A nanobody against a Mycolicibacterium STAS domain protein

Our target is a STAS domain-containing protein from Mycolicibacterium: MQEKNTAPIRFNSTHIGVRRALVDTSVISIQGQLCRPTTTSVWRTVEAELRRAPDSVALDLSDVTDIDAAGLSVLVSTAIRAGESDISFCLVGACEGAVGAALAQANLTDLFEIVPAATAP

Our starting binder is a nanobody: QVQLVESGGGLVQPGGSLRLSCAASGFTVDEYFMAWFRQAPGKEREGVSWLFPGGTYATYVDSVKDRFTISRHNANNTVYLQMNMLKPEDTAIYYCAADDPFSPDGDISDYKYWGQGTQVTVSS

Folding the sequences together gives this model.
Amino acid sequence: MQEKNTAPIRFNSTHIGVRRALVDTSVISIQGQLCRPTTTSVWRTVEAELRRAPDSVALDLSDVTDIDAAGLSVLVSTAIRAGESDISFCLVGACEGAVGAALAQANLTDLFEIVPAATAP
Amino acid sequence: QVQLVESGGGLVQPGGSLRLSCAASGFTVDEYFMAWFRQAPGKEREGVSWLFPGGTYATYVDSVKDRFTISRHNANNTVYLQMNMLKPEDTAIYYCAADDPFSPDGDISDYKYWGQGTQVTVSS
Repeated sequence: MQEKNTAPIRFNSTHIGVRRALVDTSVISIQGQLCRPTTTSVWRTVEAELRRAPDSVALDLSDVTDIDAAGLSVLVSTAIRAGESDISFCLVGACEGAVGAALAQANLTDLFEIVPAATAP
Repeated sequence: QVQLVESGGGLVQPGGSLRLSCAASGFTVDEYFMAWFRQAPGKEREGVSWLFPGGTYATYVDSVKDRFTISRHNANNTVYLQMNMLKPEDTAIYYCAADDPFSPDGDISDYKYWGQGTQVTVSS
């Protein structure tokens, strides 16, 4: 009996990466959906990195394919929590695609510092 | 003591308009995530409109986009949902909901505070 499930892997799963650049910069990358219910894991990761009190945090959204109101709430809460802790915060790759459209539709674009993916830390 | 009290529901003909009110106490509506949800009989509760802290930052589910407008009035600590071009499909109990953007737990889209709801019925 094969022990591995032969069902196809879901293509809409979310992958979260954390890398820490030299001295106190955290980059959290998200691939796939930034939507309910995957926002639970994303928020837990972001909150843990903010608790480390780095000098700066970047959310790399370049590979996000879909975002809903819960995803937007994660972005807003991150900005608020980072601001309360004097942590510099930016979004990477959020000017275009699904994220850019959602930010524009919600009038949220100017709330964030947005950096193109080519200039990301 | 956080409280949310909805009002303004009622019976309206298709194409008509209603304005729902959500009077809040125990927190400032400008500082919280504020939202309207609705639940039709036999259906799951669904999000309708979301208002983010500060300014006029708002998003909508596609089915109500350009027909509904969420807003706040800070002087009376009240959130509104202006509903225009109402359709029979909009018939539901409408709930005001609120959540603290500093929430450390779980599903950030799962709102902590809820009103009792106000019935909206769109029928000829």

The site is mostly helical. The binder's CDR1 and CDR2 loops cover target Ala69, Leu72, Ser73, Val76 and Leu108, while CDR3 reaches target Trp43, Ser77, Ile80 and Arg81. We number each chain sequentially, without an antibody scheme. All structures and binding effects here are computed, and none has been tested experimentally.

1. We begin with T59F+F102L. Binder Thr59 touches target Ala69 and Leu72, and binder Phe102 lies against target Ile80, Arg81 and Glu84. This mutant is predicted to bind more strongly than the starting design, and becomes the current lead. Leu102 keeps the same partners, while Phe59 adds target Ala102, Gln105 and Ala106. Binder Ser109 gains a hydrogen bond to target Thr39, and binder Ala58 loses one to target Ala106. The ring's broader reach plausibly helps, though we cannot separate the two mutations.

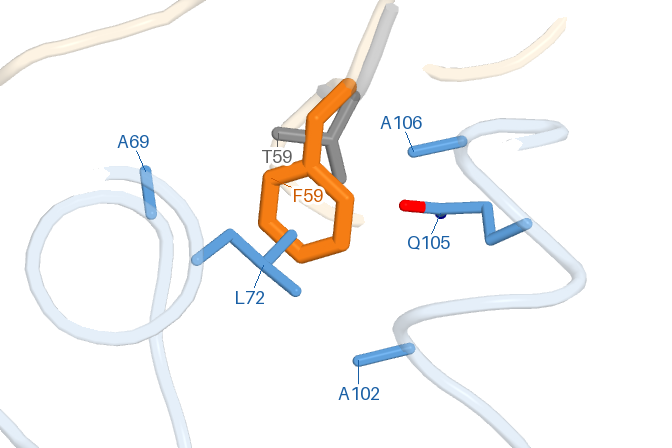
T59F beside target Ala69, Leu72 and Ala106, with the old side chain gray, the new one orange and target residues blue. Throughout, dashed lines are the polar contacts of just the one model drawn; the text goes by what most predictions agree on, which may be fewer bonds.

2. Next is W50V+F52V. Binder Trp50 meets target Ala69, and Phe52 covers target Leu72, Ser73, Val76 and Leu108. With these mutations, the nanobody is expected to bind far worse. No reliable pose emerges; perhaps valines are too small to replace these rings.

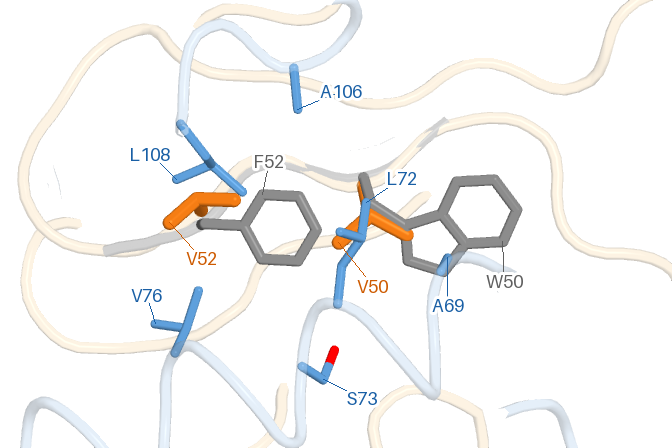
W50V+F52V laid onto the lead's pose, near target Ala69, Leu72 and Val76.

3. Y57F+F59L changes binder Tyr57, which rests on target Asn107 and Leu108, and the Phe59 we just introduced. This is likely a large setback. Phe57 keeps its neighbors, but Leu59 retains only target Ala69, suggesting that leucine cannot span the patch the ring covers.

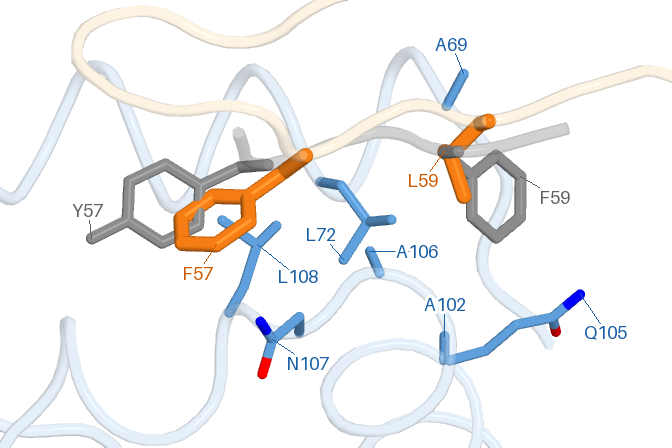
Y57F+F59L with target Ala69, Leu72, Asn107 and Leu108.

4. F59P+G106N replaces that same ring, along with binder Gly106, which grazes target Trp43. In the model, this mutant seems to bind far less strongly than the current lead. Asn106 stays marginal, Pro59 only brushes target Leu72 and Ala106, and binder Phe52 leaves target Ser73. Lost packing is a plausible cause, and proline may also distort the strand.

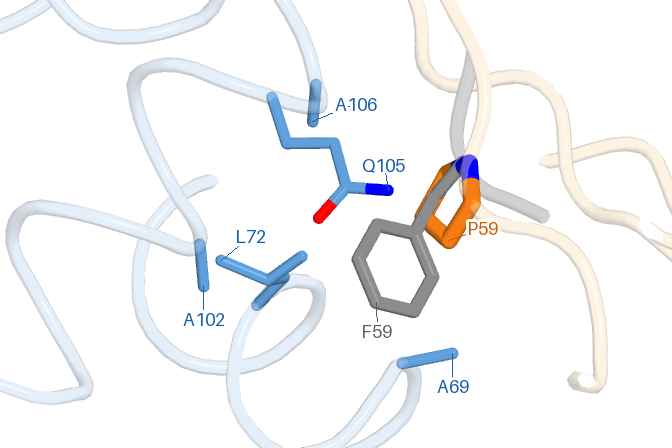
F59P with target Ala69, Leu72 and Ala106.

5. Now consider F33R+Y57T. Binder Phe33 sits on target Ser73 and Val76, and Tyr57 on target Asn107 and Leu108. If we make these mutations, predicted binding is much worse. There is no dependable pose to inspect, but removing two rings and putting a charge beside valine could both be costly.

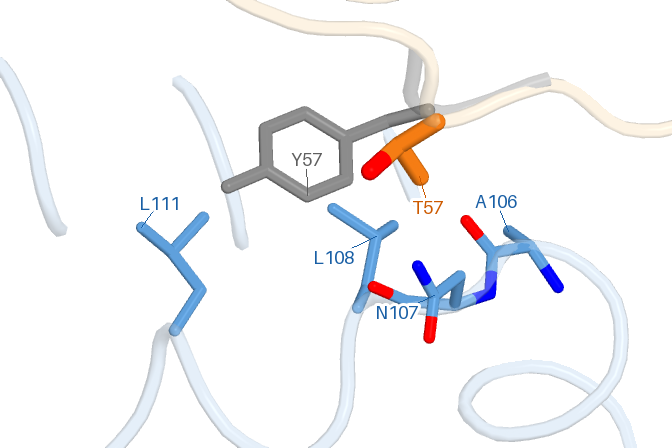
Y57T laid onto the lead's pose, near target Asn107 and Leu108.

6. In P53F+S109R, binder Pro53 starts against target Ile80, while Ser109 touches target Arg36 and hydrogen-bonds to Thr39. The pair is likely a major setback. Phe53 finds no stable contact, and Arg109 brings its positive charge close to target Arg36. Repulsion and lost packing may both contribute.

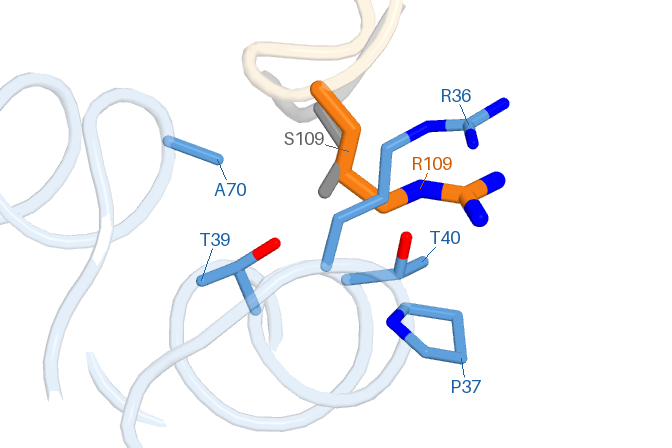
S109R with target Arg36 and Thr39.

7. F33Y+G54L+G106L alters the binder ring on target Ser73 and Val76, plus two glycines with little or no contact. This mutant is predicted to bind less strongly than the current lead. Tyr33 hydrogen-bonds to target Ser73 and Ser77, and Leu106 reaches target Thr39, Trp43, Ser73 and Val74. However, binder Ile108 loses target Trp43 and Ser73, and binder Asp107 loses its hydrogen bond to target Thr40. Rearranging CDR3 may cost more than it gains.

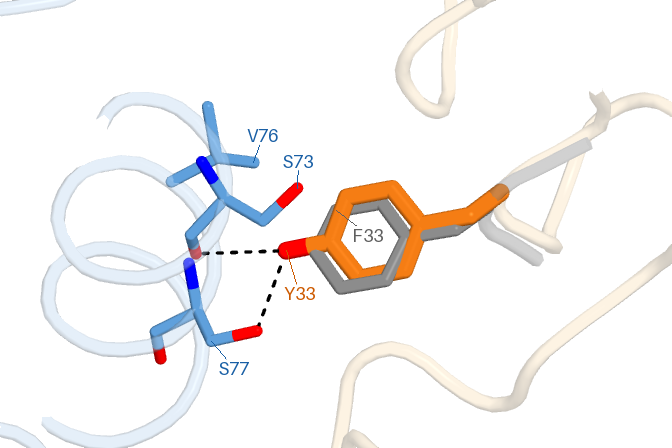
F33Y with target Ser73, Val76 and Ser77.

8. Y57F+F59E+G106N revisits binder Tyr57 on target Leu108, Phe59 on the patch around target Leu72, and Gly106 near target Trp43. With these mutations, we expect far worse binding. The model cannot settle on a pose. A carboxylate on that largely nonpolar patch is one possible reason.

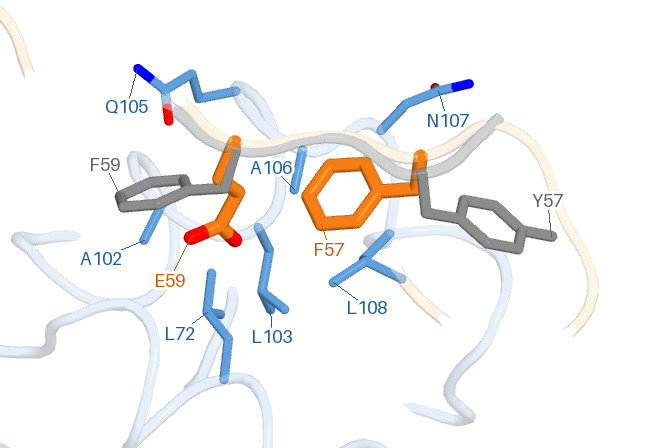
Y57F+F59E laid onto the lead's pose, near target Leu72, Ala106 and Leu108.

9. F33Y+P101E+S103D changes the ring over target Val76 and two CDR3 residues. Binder Pro101 contacts target Ile80 and hydrogen-bonds through its backbone to Ser77; binder Ser103 skims target Trp43 and Glu47. This is likely a severe setback. Without a trustworthy pose, we can only suspect that losing proline's rigidity and adding two negative charges unsettles the loop.

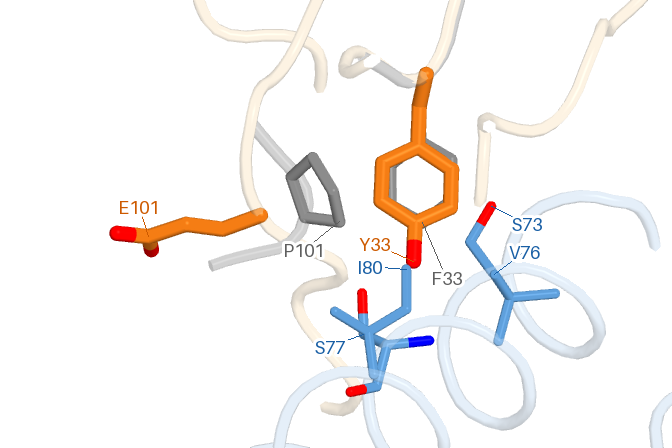
F33Y+P101E laid onto the lead's pose, near target Ser73, Ser77 and Ile80.

10. F33L+D110E replaces the ring on target Ser73 and Val76, and binder Asp110, which forms a salt bridge with target Arg36. The modeled mutant seems to bind less strongly than the current lead. Glu110 preserves the bridge, but Leu33 loses target Val76, and binder Pro101 loses its hydrogen bond. Those losses may outweigh new CDR3 contacts elsewhere.

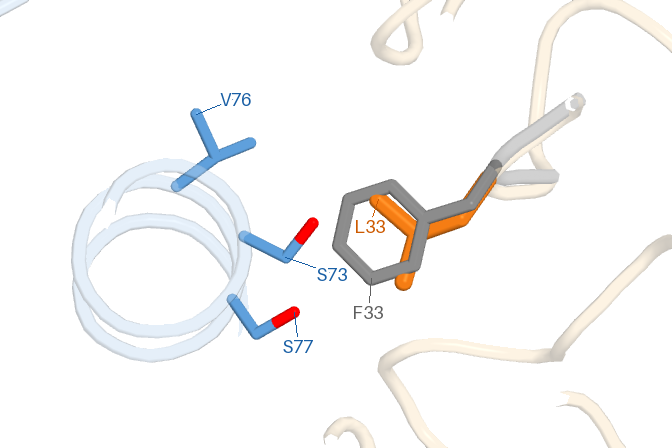
F33L with target Ser73, Val76 and Ser77.

11. F52L+S109Y takes us back to binder Phe52, over target Leu72 and Val76, and Ser109, beside target Arg36 and Thr39. If both change, the nanobody is predicted to bind much worse. No convincing pose results. Leucine may underfill the ring's space, or tyrosine may crowd the serine's.

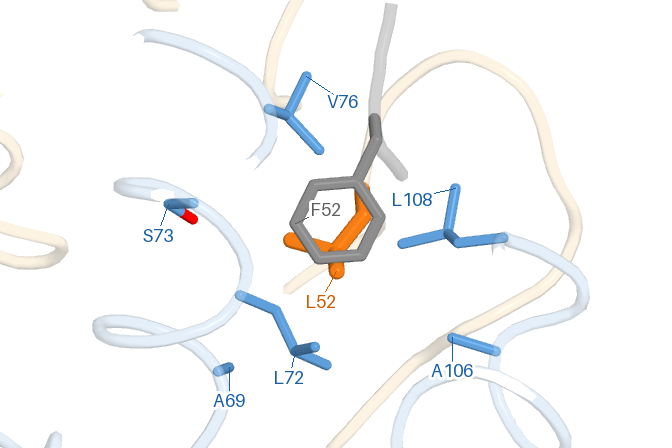
F52L with target Leu72, Ser73, Val76 and Leu108.

12. F52Y+P104S+D110Q changes that same ring, the binder's salt bridge to target Arg36, and binder Pro104, which lightly touches target Glu47, Arg51 and Arg81. It is likely a wash, so the current lead stays. Tyr52 keeps the ring's packing and hydrogen-bonds to the backbone of target Ala69, while Gln110 loses the bridge. Gain and loss may cancel, or both may matter little.

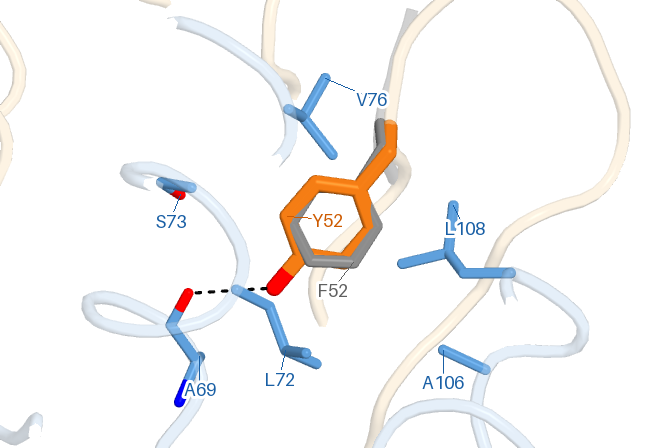
F52Y with target Ala69, Leu72 and Val76.

13. P101I+S103N+I108W replaces binder Pro101 at target Ser77 and Ile80, the peripheral Ser103, and binder Ile108, which nestles against target Thr39, Trp43, Ser73 and Val74. This mutant is predicted to bind far less strongly than the current lead. Its placement is uncertain; an oversized tryptophan or an altered loop shape could be responsible.

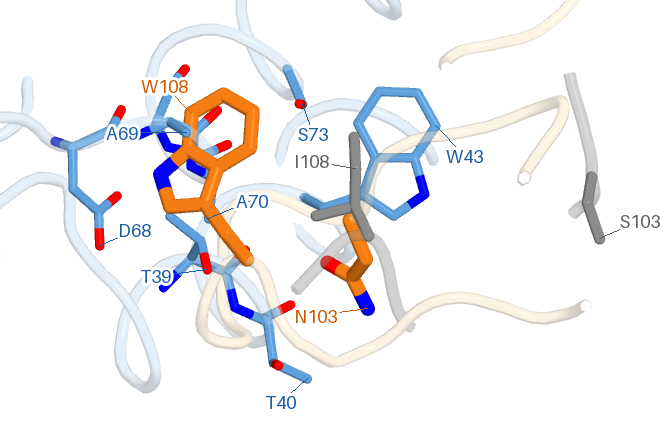
S103N+I108W laid onto the lead's pose, near target Thr39, Trp43 and Ser73.

14. P101Y+I108A+D110E changes the same proline and isoleucine, along with the aspartate paired with target Arg36. With these mutations, computed binding is far worse, and no pose is credible. Glu110 can keep the bridge, as mutant 10 shows, so suspicion falls more on losing proline's constraint or isoleucine's packing.

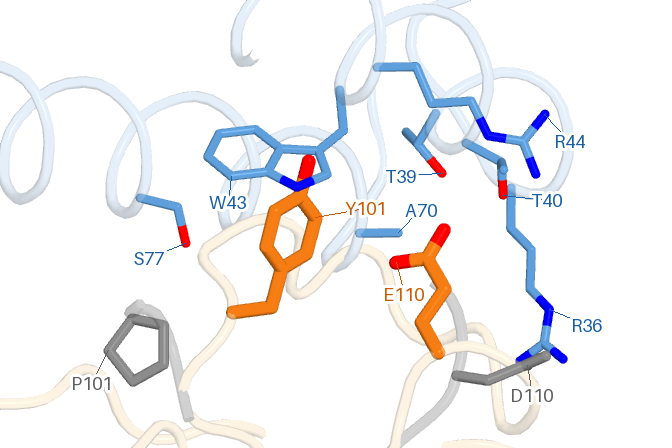
P101Y+D110E laid onto the lead's pose, near target Arg36, Trp43 and Ser77.

15. In F33Y+D99K+G106L, binder Phe33 starts on target Ser73 and Val76, Asp99 has no stable target contact, and Gly106 grazes target Trp43. This is likely an improvement, and becomes the current lead. Tyr33 hydrogen-bonds to target Ser73 and Ser77, Lys99 finds no steady partner on the target, and Leu106 only brushes target Ser73. The pose shifts: binder Tyr57 trades target Asn107 for Leu72 and Ala106, binder Ser103 settles on target Trp43, and binder Trp50 leaves target Ala69. Mutant 7 shares F33Y+G106L, so the difference lies in adding D99K or omitting G54L. Direct contacts explain neither.

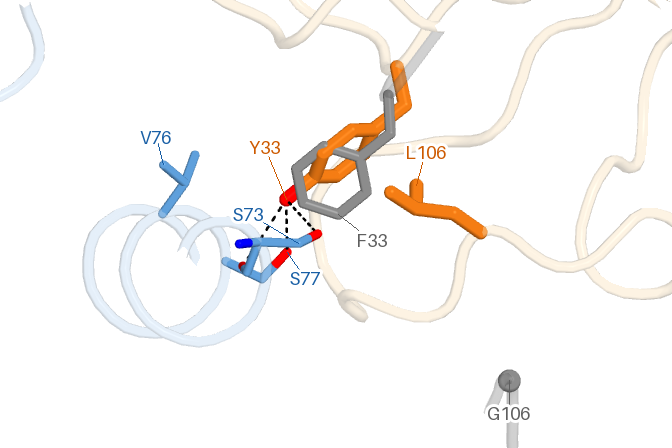
F33Y+G106L with target Ser73, Val76 and Ser77.

Our best design carries F33Y+T59F+D99K+F102L+G106L and is predicted to bind far better than the start: QVQLVESGGGLVQPGGSLRLSCAASGFTVDEYYMAWFRQAPGKEREGVSWLFPGGTYAFYVDSVKDRFTISRHNANNTVYLQMNMLKPEDTAIYYCAAKDPLSPDLDISDYKYWGQGTQVTVSS

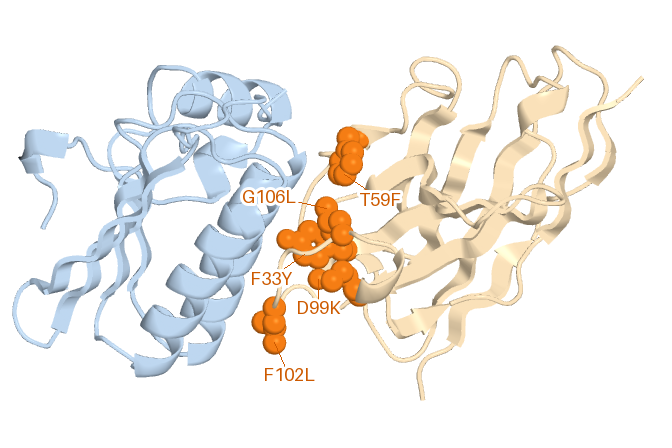
The final complex, with the target pale blue, the binder pale orange and the changed side chains as orange spheres.

So what does this target want? The predictions favor aromatic rings at binder positions 52, 57 and 59, covering the largely nonpolar surface around target Ala69, Leu72, Val76 and Ala106. They also favor a ring at binder position 33, where tyrosine can hydrogen-bond to target Ser73 and Ser77. In the best design's CDR3, Pro101 holds target Ser77 and Ile80, Leu102 lies along target Arg81, the compact Ser103 and Pro104 meet target Trp43, and the acidic Asp107 pairs with target Arg36.

The predictions disfavor swapping those rings for smaller or charged side chains, replacing binder Pro101, greatly resizing binder Ile108, and placing positive charge beside target Arg36. Because every mutant combines mutations, these preferences are patterns across designs, and each single residue's contribution remains an inference.